The target was a blue (type 1) copper domain-containing protein from Gemmatimonadota, and the sequence used may be just one domain of it. Its site combined a hydrophobic helix near the N-terminus with a patch of proline-rich and charged loops.

Target sequence: MRYRTLTSLYVLLILVACSGGEKAPADTAVASAAPDAPPPALSTPATSPAQVPLQPGTAAAITGAIIEVRMIGDAKGYRFEPQHITAKSGDGVKFVVVSGGPHEIAFDLASVPAESRDRLQWNMPNATNGRSPLLVAENETWTVSLGGLKPGRYPFVSTPRLPQGMKGEIEVR

The starting design was a helical minibinder of 82 residues: SEEDERLARALLDIMEAFVEDGPEEGRRLVRRLRRRQAEQGPSRERMEEVVDEYEAYLESVAPGDPVSRANVAYLREIVARI

Predicted starting complex, target first:
Amino acid sequence: MRYRTLTSLYVLLILVACSGGEKAPADTAVASAAPDAPPPALSTPATSPAQVPLQPGTAAAITGAIIEVRMIGDAKGYRFEPQHITAKSGDGVKFVVVSGGPHEIAFDLASVPAESRDRLQWNMPNATNGRSPLLVAENETWTVSLGGLKPGRYPFVSTPRLPQGMKGEIEVR
Amino acid sequence: SEEDERLARALLDIMEAFVEDGPEEGRRLVRRLRRRQAEQGPSRERMEEVVDEYEAYLESVAPGDPVSRANVAYLREIVARI
């Protein structure tokens, strides 16, 4: 009985994403040259990004709160804490690997508001087809912008841990 | 490379969790595959062999199971990045 729901979502997510899995050409390796950039995750507030128009293919700036979500795998199972996130357009959600890696944040794109599908994907750094990079190391983080998203429900899973029931939901109000 | 080693370990960690609540045969297989990967390194060809053996096991205990097949497909995406 439990497999019916997980089966549909898990199979659908894998089949949709597998066509985009080829390794990038050498051109992408050049973009990693940022010698003066210590992890300046906190440097974005110096600019007022809300004044910049949203452009296709570019992530929306986070102008609101950053909500932390912990990714946990332990004796109690695999889970997001909190599992349900209430947020506003303009907030960000920061996922933190606590234990039980590897993890991945995969949104169920068929279930998110249709008008937000492209914007969500543009707001996901280094992502492909609604799926984050693989997150392996303890304390590794990944942050998604909710800027420009329509109100609605944004269900997501940890793809490698979906057979163990690891899923959550962002409600954008 | 160090990234390839991380990907190989991640792949084996996914397998281990998938077989954890199942037959001891599956847990023994994953332990054997992990030891082999540690000895041979994370080349794409060798990790493809690891996934092939894992797939054969899952098909033997749960033929045609779509969850098992989706799990294998996901692992092959990881191998393709090695």

The binder's first helix laid Ala10, Ile14 and Phe18 against the target's loop prolines. Its fourth helix met the target's helix through Val67, Ala70 and Asn71, and reached the loops through Tyr74 and Glu77. All structures and binding changes described here were computed, not measured. Each round modified the baseline, meaning the best design so far, and was compared with it.

Round 1 examined Y74L/A80N/R81S. Binder Tyr74 packed against target Ile14, Glu104, Arg131, Thr159 and Pro160, and hydrogen-bonded to Glu104. Binder Ala80 had no lasting contact, and Arg81 only grazed target Lys23 and Leu134. Predicted binding was greatly diminished, and the variant could not be placed reliably. Leucine lacks both the ring and the hydroxyl of tyrosine, which makes it the likeliest cause, though the replacements were not separated.

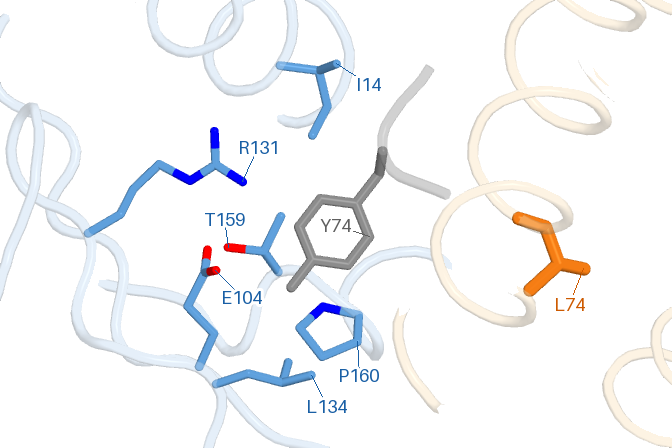
Y74L is laid onto the baseline pose near target Ile14, Glu104 and Pro160, with the old side chain gray, the new one orange and target residues blue. Here and below, any dashes link polar atoms that lie close in one sampled model; the discussion ignores those that don't recur across predictions.

Round 2 made the replacement F18T, where the binder's phenylalanine rested on target Pro163. The variant was predicted to bind much worse. Thr18 merely brushed target Gln164, and the fourth helix lost contacts with target Tyr10 and Ile14, including the hydrogen bond from Asn71. Aromatic faces stack well on proline rings, and the short, polar threonine probably could not supply that support.

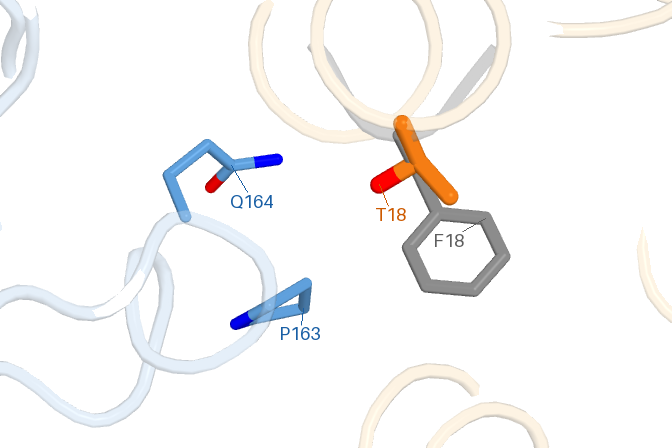
F18T is shown with target Pro163 and Gln164.

Round 3 combined A10I/A70V/Y74D. Binder Ala10 sat against target Pro102, Ala70 nestled among target Tyr10, Val11 and Ile14, and Tyr74 bridged the target's helix and loops. The computed result was a large loss relative to the baseline, with no dependable pose. Branched side chains may have crowded the alanine sites, and aspartate would bring a negative charge toward target Glu104. Any of these could have been responsible.

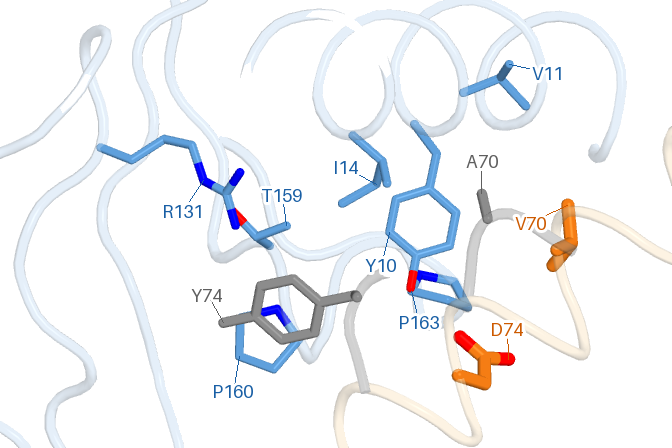
Y74D and A70V are laid onto the baseline pose near target Tyr10, Val11, Ile14 and Pro160.

In round 4, A17L enlarged a binder alanine that lay just within reach of target Tyr78, Arg161 and Gln164. Against the baseline, the variant was predicted to bind far more weakly, and its position on the target was uncertain. Light contact need not mean ample space, and leucine may have projected too far into this partly polar spot.

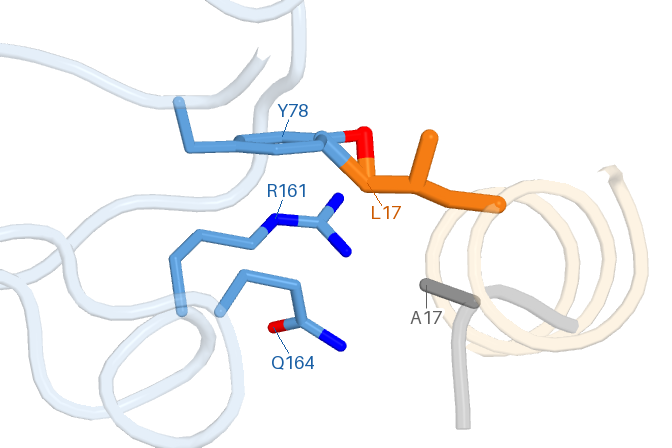
A17L is shown with target Tyr78, Arg161 and Gln164.

Round 5 examined A70P, at the binder alanine tucked against target Tyr10, Val11 and Ile14. Modelled binding fell sharply, and no reliable complex emerged. Proline has no backbone amide hydrogen to donate, so it may have distorted the fourth helix just where it lay against the target's helix.

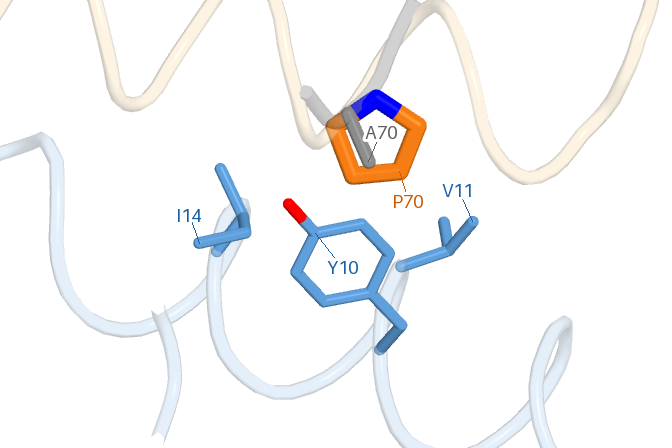
A70P is laid onto the baseline pose beside target Tyr10, Val11 and Ile14.

Round 6 introduced D13P/F18Y/P66Y. Binder Asp13 skimmed target Gly101, Pro102 and Arg161, Phe18 lay on Pro163, and Pro66 lightly met Thr7 and Val11. This variant was expected to bind much worse and had no well-defined pose. A mid-helix proline, an added hydroxyl and a bulky ring near the target's helix were all plausible liabilities, but none was tested alone.

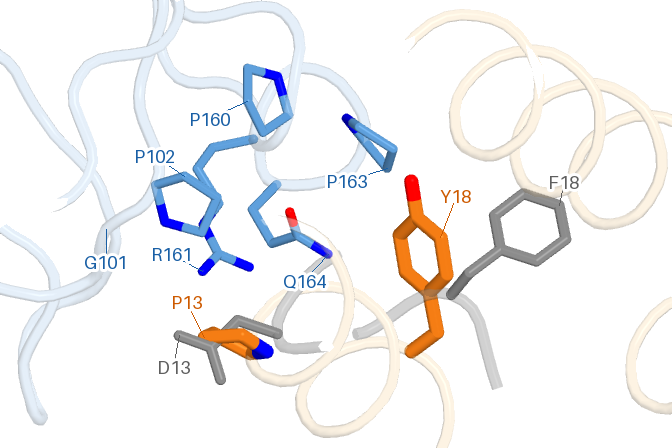
D13P and F18Y are shown with target Pro102, Arg161 and Pro163.

Round 7 tried A70M/Y74T/R81V, changing the binder's snug Ala70, its broadly engaged Tyr74 and its peripheral Arg81. The prediction was a large loss, again without a trustworthy placement. Methionine may have overfilled the space against the target's helix, while threonine would leave much of the tyrosine's space empty. Their separate effects remained unknown.

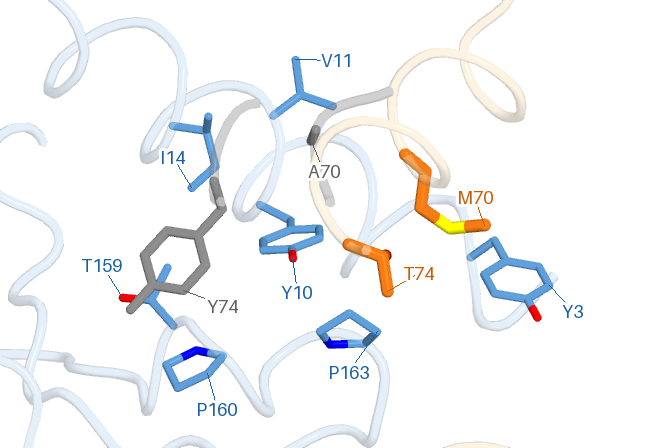
Y74T and A70M are laid onto the baseline pose near target Tyr10, Ile14, Thr159 and Pro160.

Round 8 brought I14L/P66Q/A73G. Binder Ile14 packed on target Pro102 and Pro160, while Pro66 grazed the target's Thr7 and Val11, and Ala73 its Ile14. The variant came out far weaker in the prediction, with its pose unresolved. Leucine branches differently from isoleucine and might fit the prolines poorly, but glycine could also have loosened the fourth helix, or losing Pro66 could have altered its start.

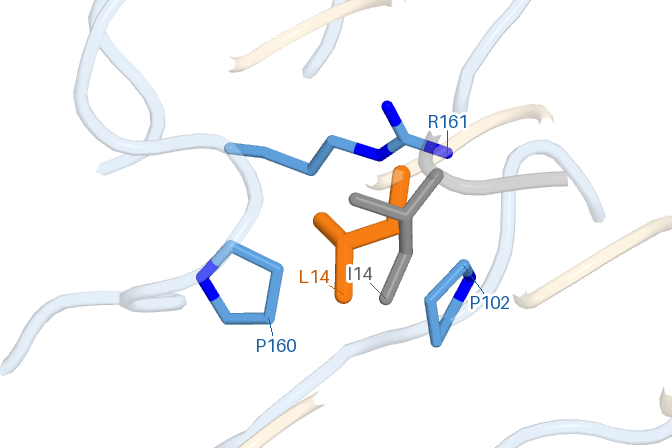
I14L is shown with target Pro102, Pro160 and Arg161.

Round 9 examined A17P, returning to the binder alanine at the fringe of target Tyr78, Arg161 and Gln164. Predicted binding was enhanced, and the variant became the baseline. Pro17 packed against target Tyr78 and Gln164. Its compact ring probably added surface close to the backbone, suiting the aromatic tyrosine without leucine's longer reach. Proline often disrupts helices, but here the local fit apparently outweighed any such cost.

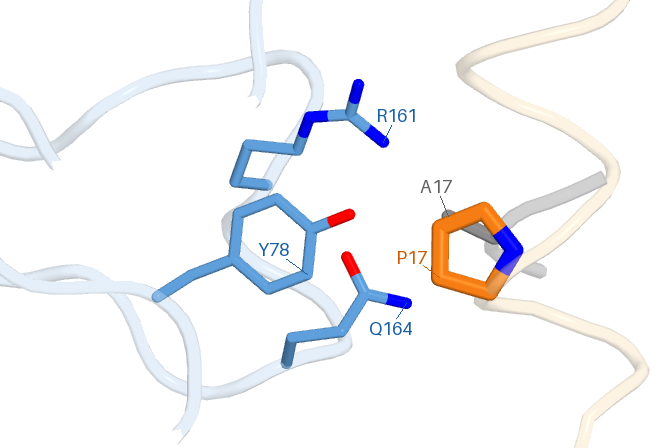
A17P is shown with target Tyr78, Arg161 and Gln164.

Round 10 added F18H to this baseline, changing the binder ring that covered target Pro163. The variant was predicted to bind worse. His18 still packed on Pro163, but the pose shifted. Binder Val67 and Asn71 gained contact with that proline and Tyr74 with target Arg131, while Pro66 and Val67 left target Thr7 and Val67 also left Tyr10. Together with the threonine result, this suggested that position 18 preferred a large, nonpolar ring.

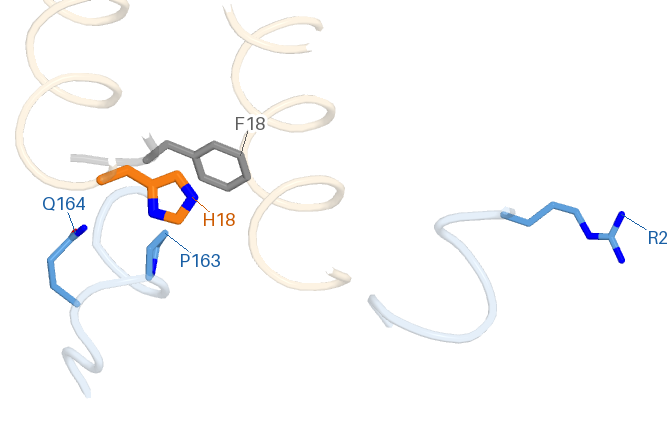
F18H is shown with target Arg2, Pro163 and Gln164.

Round 11 tested L7V, shortening a binder leucine that only brushed target Leu134. The computed result was approximate parity, so the baseline stayed. Val7 had no persistent target contact. Elsewhere, binder Arg6 formed a salt bridge with target Glu140, and binder Arg81 formed one with Glu104 while also approaching the like-charged Arg131. The leucine's contact probably mattered little, and the new charge pairs brought no evident net benefit.

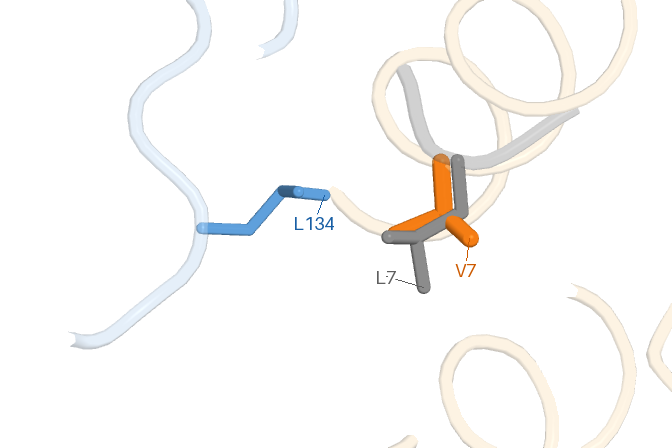
L7V is shown with target Leu134.

In round 12, N71F replaced the binder asparagine that both packed against and hydrogen-bonded to target Tyr10. The variant was modelled as binding far more weakly than the baseline. Phe71 touched target Tyr10 and Pro163, but the hydrogen bond was gone and binder Val67 lost its packing on Tyr10. The extra hydrophobic surface apparently could not make up for a small polar group that positioned the helices against each other.

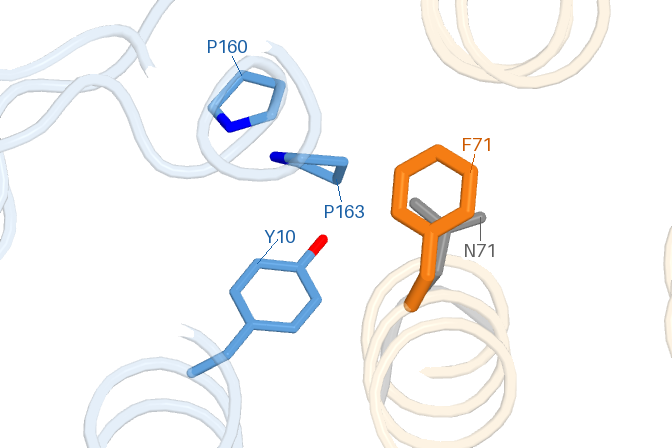
N71F is shown with target Tyr10, Pro160 and Pro163.

Round 13 examined D65Q, at a binder loop residue with no regular target contact. Predicted binding was diminished. Gln65 made no lasting contact either, yet the pose moved, pulling binder Pro66 and Val67 off target Thr7, and Val67 off Tyr10. Direct contacts at position 65 did not explain this. Aspartate often caps the start of a helix, so it may have steadied the fourth helix.

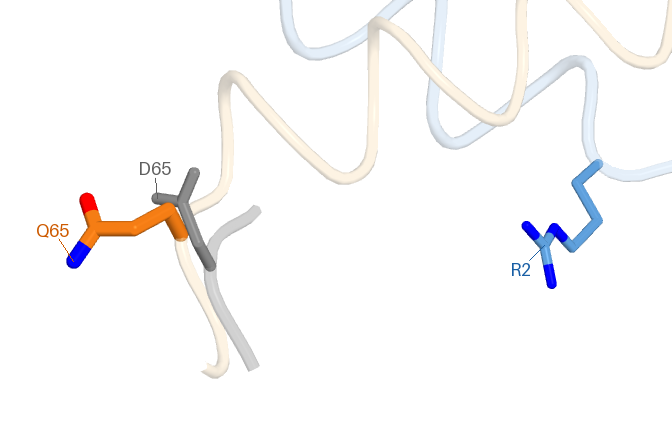
D65Q is shown with target Arg2.

Round 14 combined V67T/Y74F/A80N. Binder Val67 packed on target Thr7 and Tyr10, Tyr74 lay against Ile14, Thr159, Pro160 and its hydrogen-bond partner Glu104, and Ala80 was clear of the target. The variant was expected to bind worse. Thr67 packed on Thr7 and hydrogen-bonded to its backbone, but lost Tyr10. Phe74 gained target Leu134 while losing Ile14 and the hydrogen bond. Asn80 stayed out of contact, and binder Arg81 drew near target Arg131. Weaker packing on the target's helix, the missing hydroxyl and charge repulsion could each have contributed.

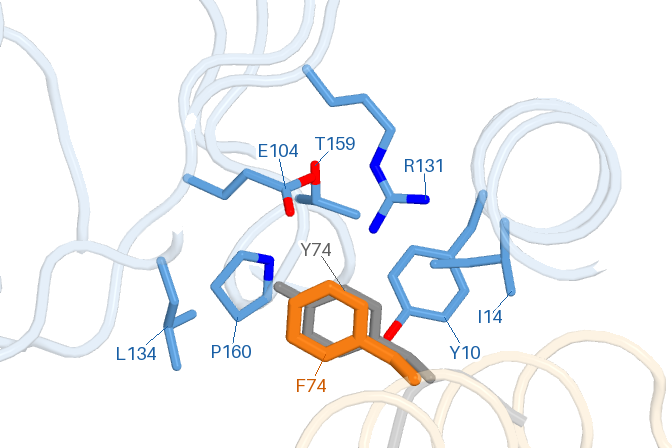
Y74F is shown with target Ile14, Glu104, Leu134 and Pro160.

Round 15 made the replacements E2R/E48L/R81A. Binder Glu2 and Glu48 had no sustained target contact, and Arg81 just reached target Leu134. The prediction was a gain, and this variant became the baseline, with Pro17 retained. None of the new residues contacted the target steadily, so the contacts left the gain unexplained. Removing an arginine that could approach target Arg131, or stabilizing the binder's helices, might have helped, but no replacement could be credited individually.

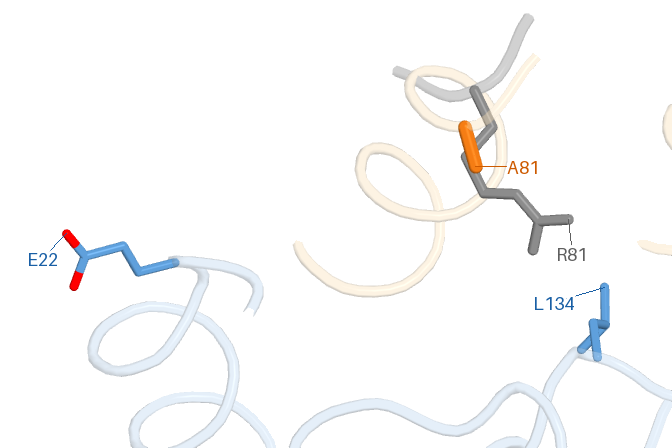
R81A is shown with target Glu22 and Leu134.

Round 16 tried D13E/Y74F/E77R. Binder Asp13 made a backbone hydrogen bond with target Arg161, Tyr74 kept its packing and its bond to Glu104, and Glu77 formed a salt bridge with Arg131. Compared with the baseline, the variant was predicted to bind much more weakly. It adopted a different pose, with Glu13 only skimming Arg161, Phe74 lying against target Pro102, His103, Glu104, Leu134 and Pro160, and Arg77 pairing with Glu104. The new salt bridge apparently did not compensate for the polar links lost together.

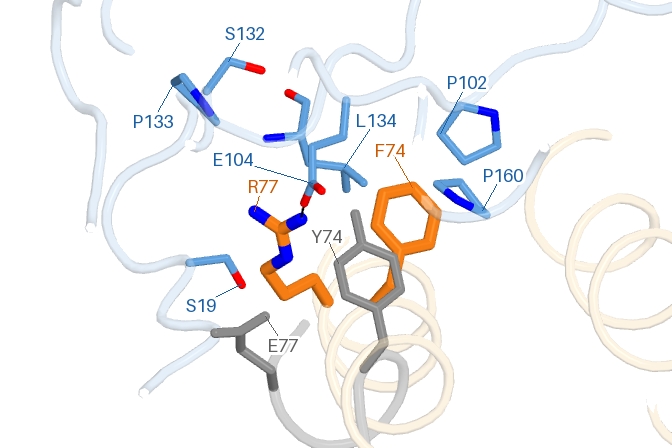
Y74F and E77R are shown with target Pro102, Glu104, Leu134 and Pro160.

The best design was that of round 15, carrying E2R/A17P/E48L/R81A. It was predicted to bind far better than the starting design, and its interface was modelled with confidence.

Final sequence: SREDERLARALLDIMEPFVEDGPEEGRRLVRRLRRRQAEQGPSRERMLEVVDEYEAYLESVAPGDPVSRANVAYLREIVAAI

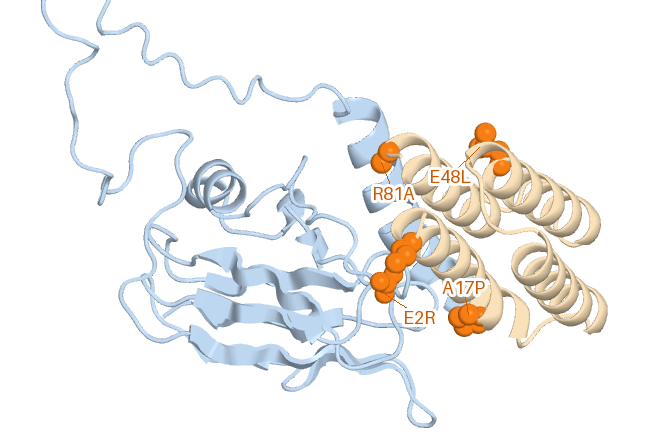
The final complex is shown with the target pale blue, the binder pale orange and the side chains that differ from the start as orange spheres.

The predictions favored a binder that engaged the target's helix and loops together. Against the loops, they favored a compact Pro17 on target Tyr78 and Gln164, and a nonpolar Phe18 ring on Pro163. Against the helix, they favored a small Ala70 and a hydrogen-bonding Asn71 at target Tyr10, with Pro66 and Val67 packing alongside and Asp65 just before them. Binder Tyr74 joined the two regions and bonded to target Glu104. Every variant that replaced it was predicted to bind worse, although each carried other replacements too.

The favored design also kept binder Ala10 and Ile14 on the loop prolines, Ile78 on target Leu134, Asp13 by Arg161 and Glu77 paired with Arg131, though their individual worth was not established. The predictions argued against leucine at binder position 17, smaller polar residues at 18, proline at 70, a bulky ring at 71 and glutamine at 65. Overall, they favored close-fitting side chains that preserved the pose over new contacts gained by disturbing it.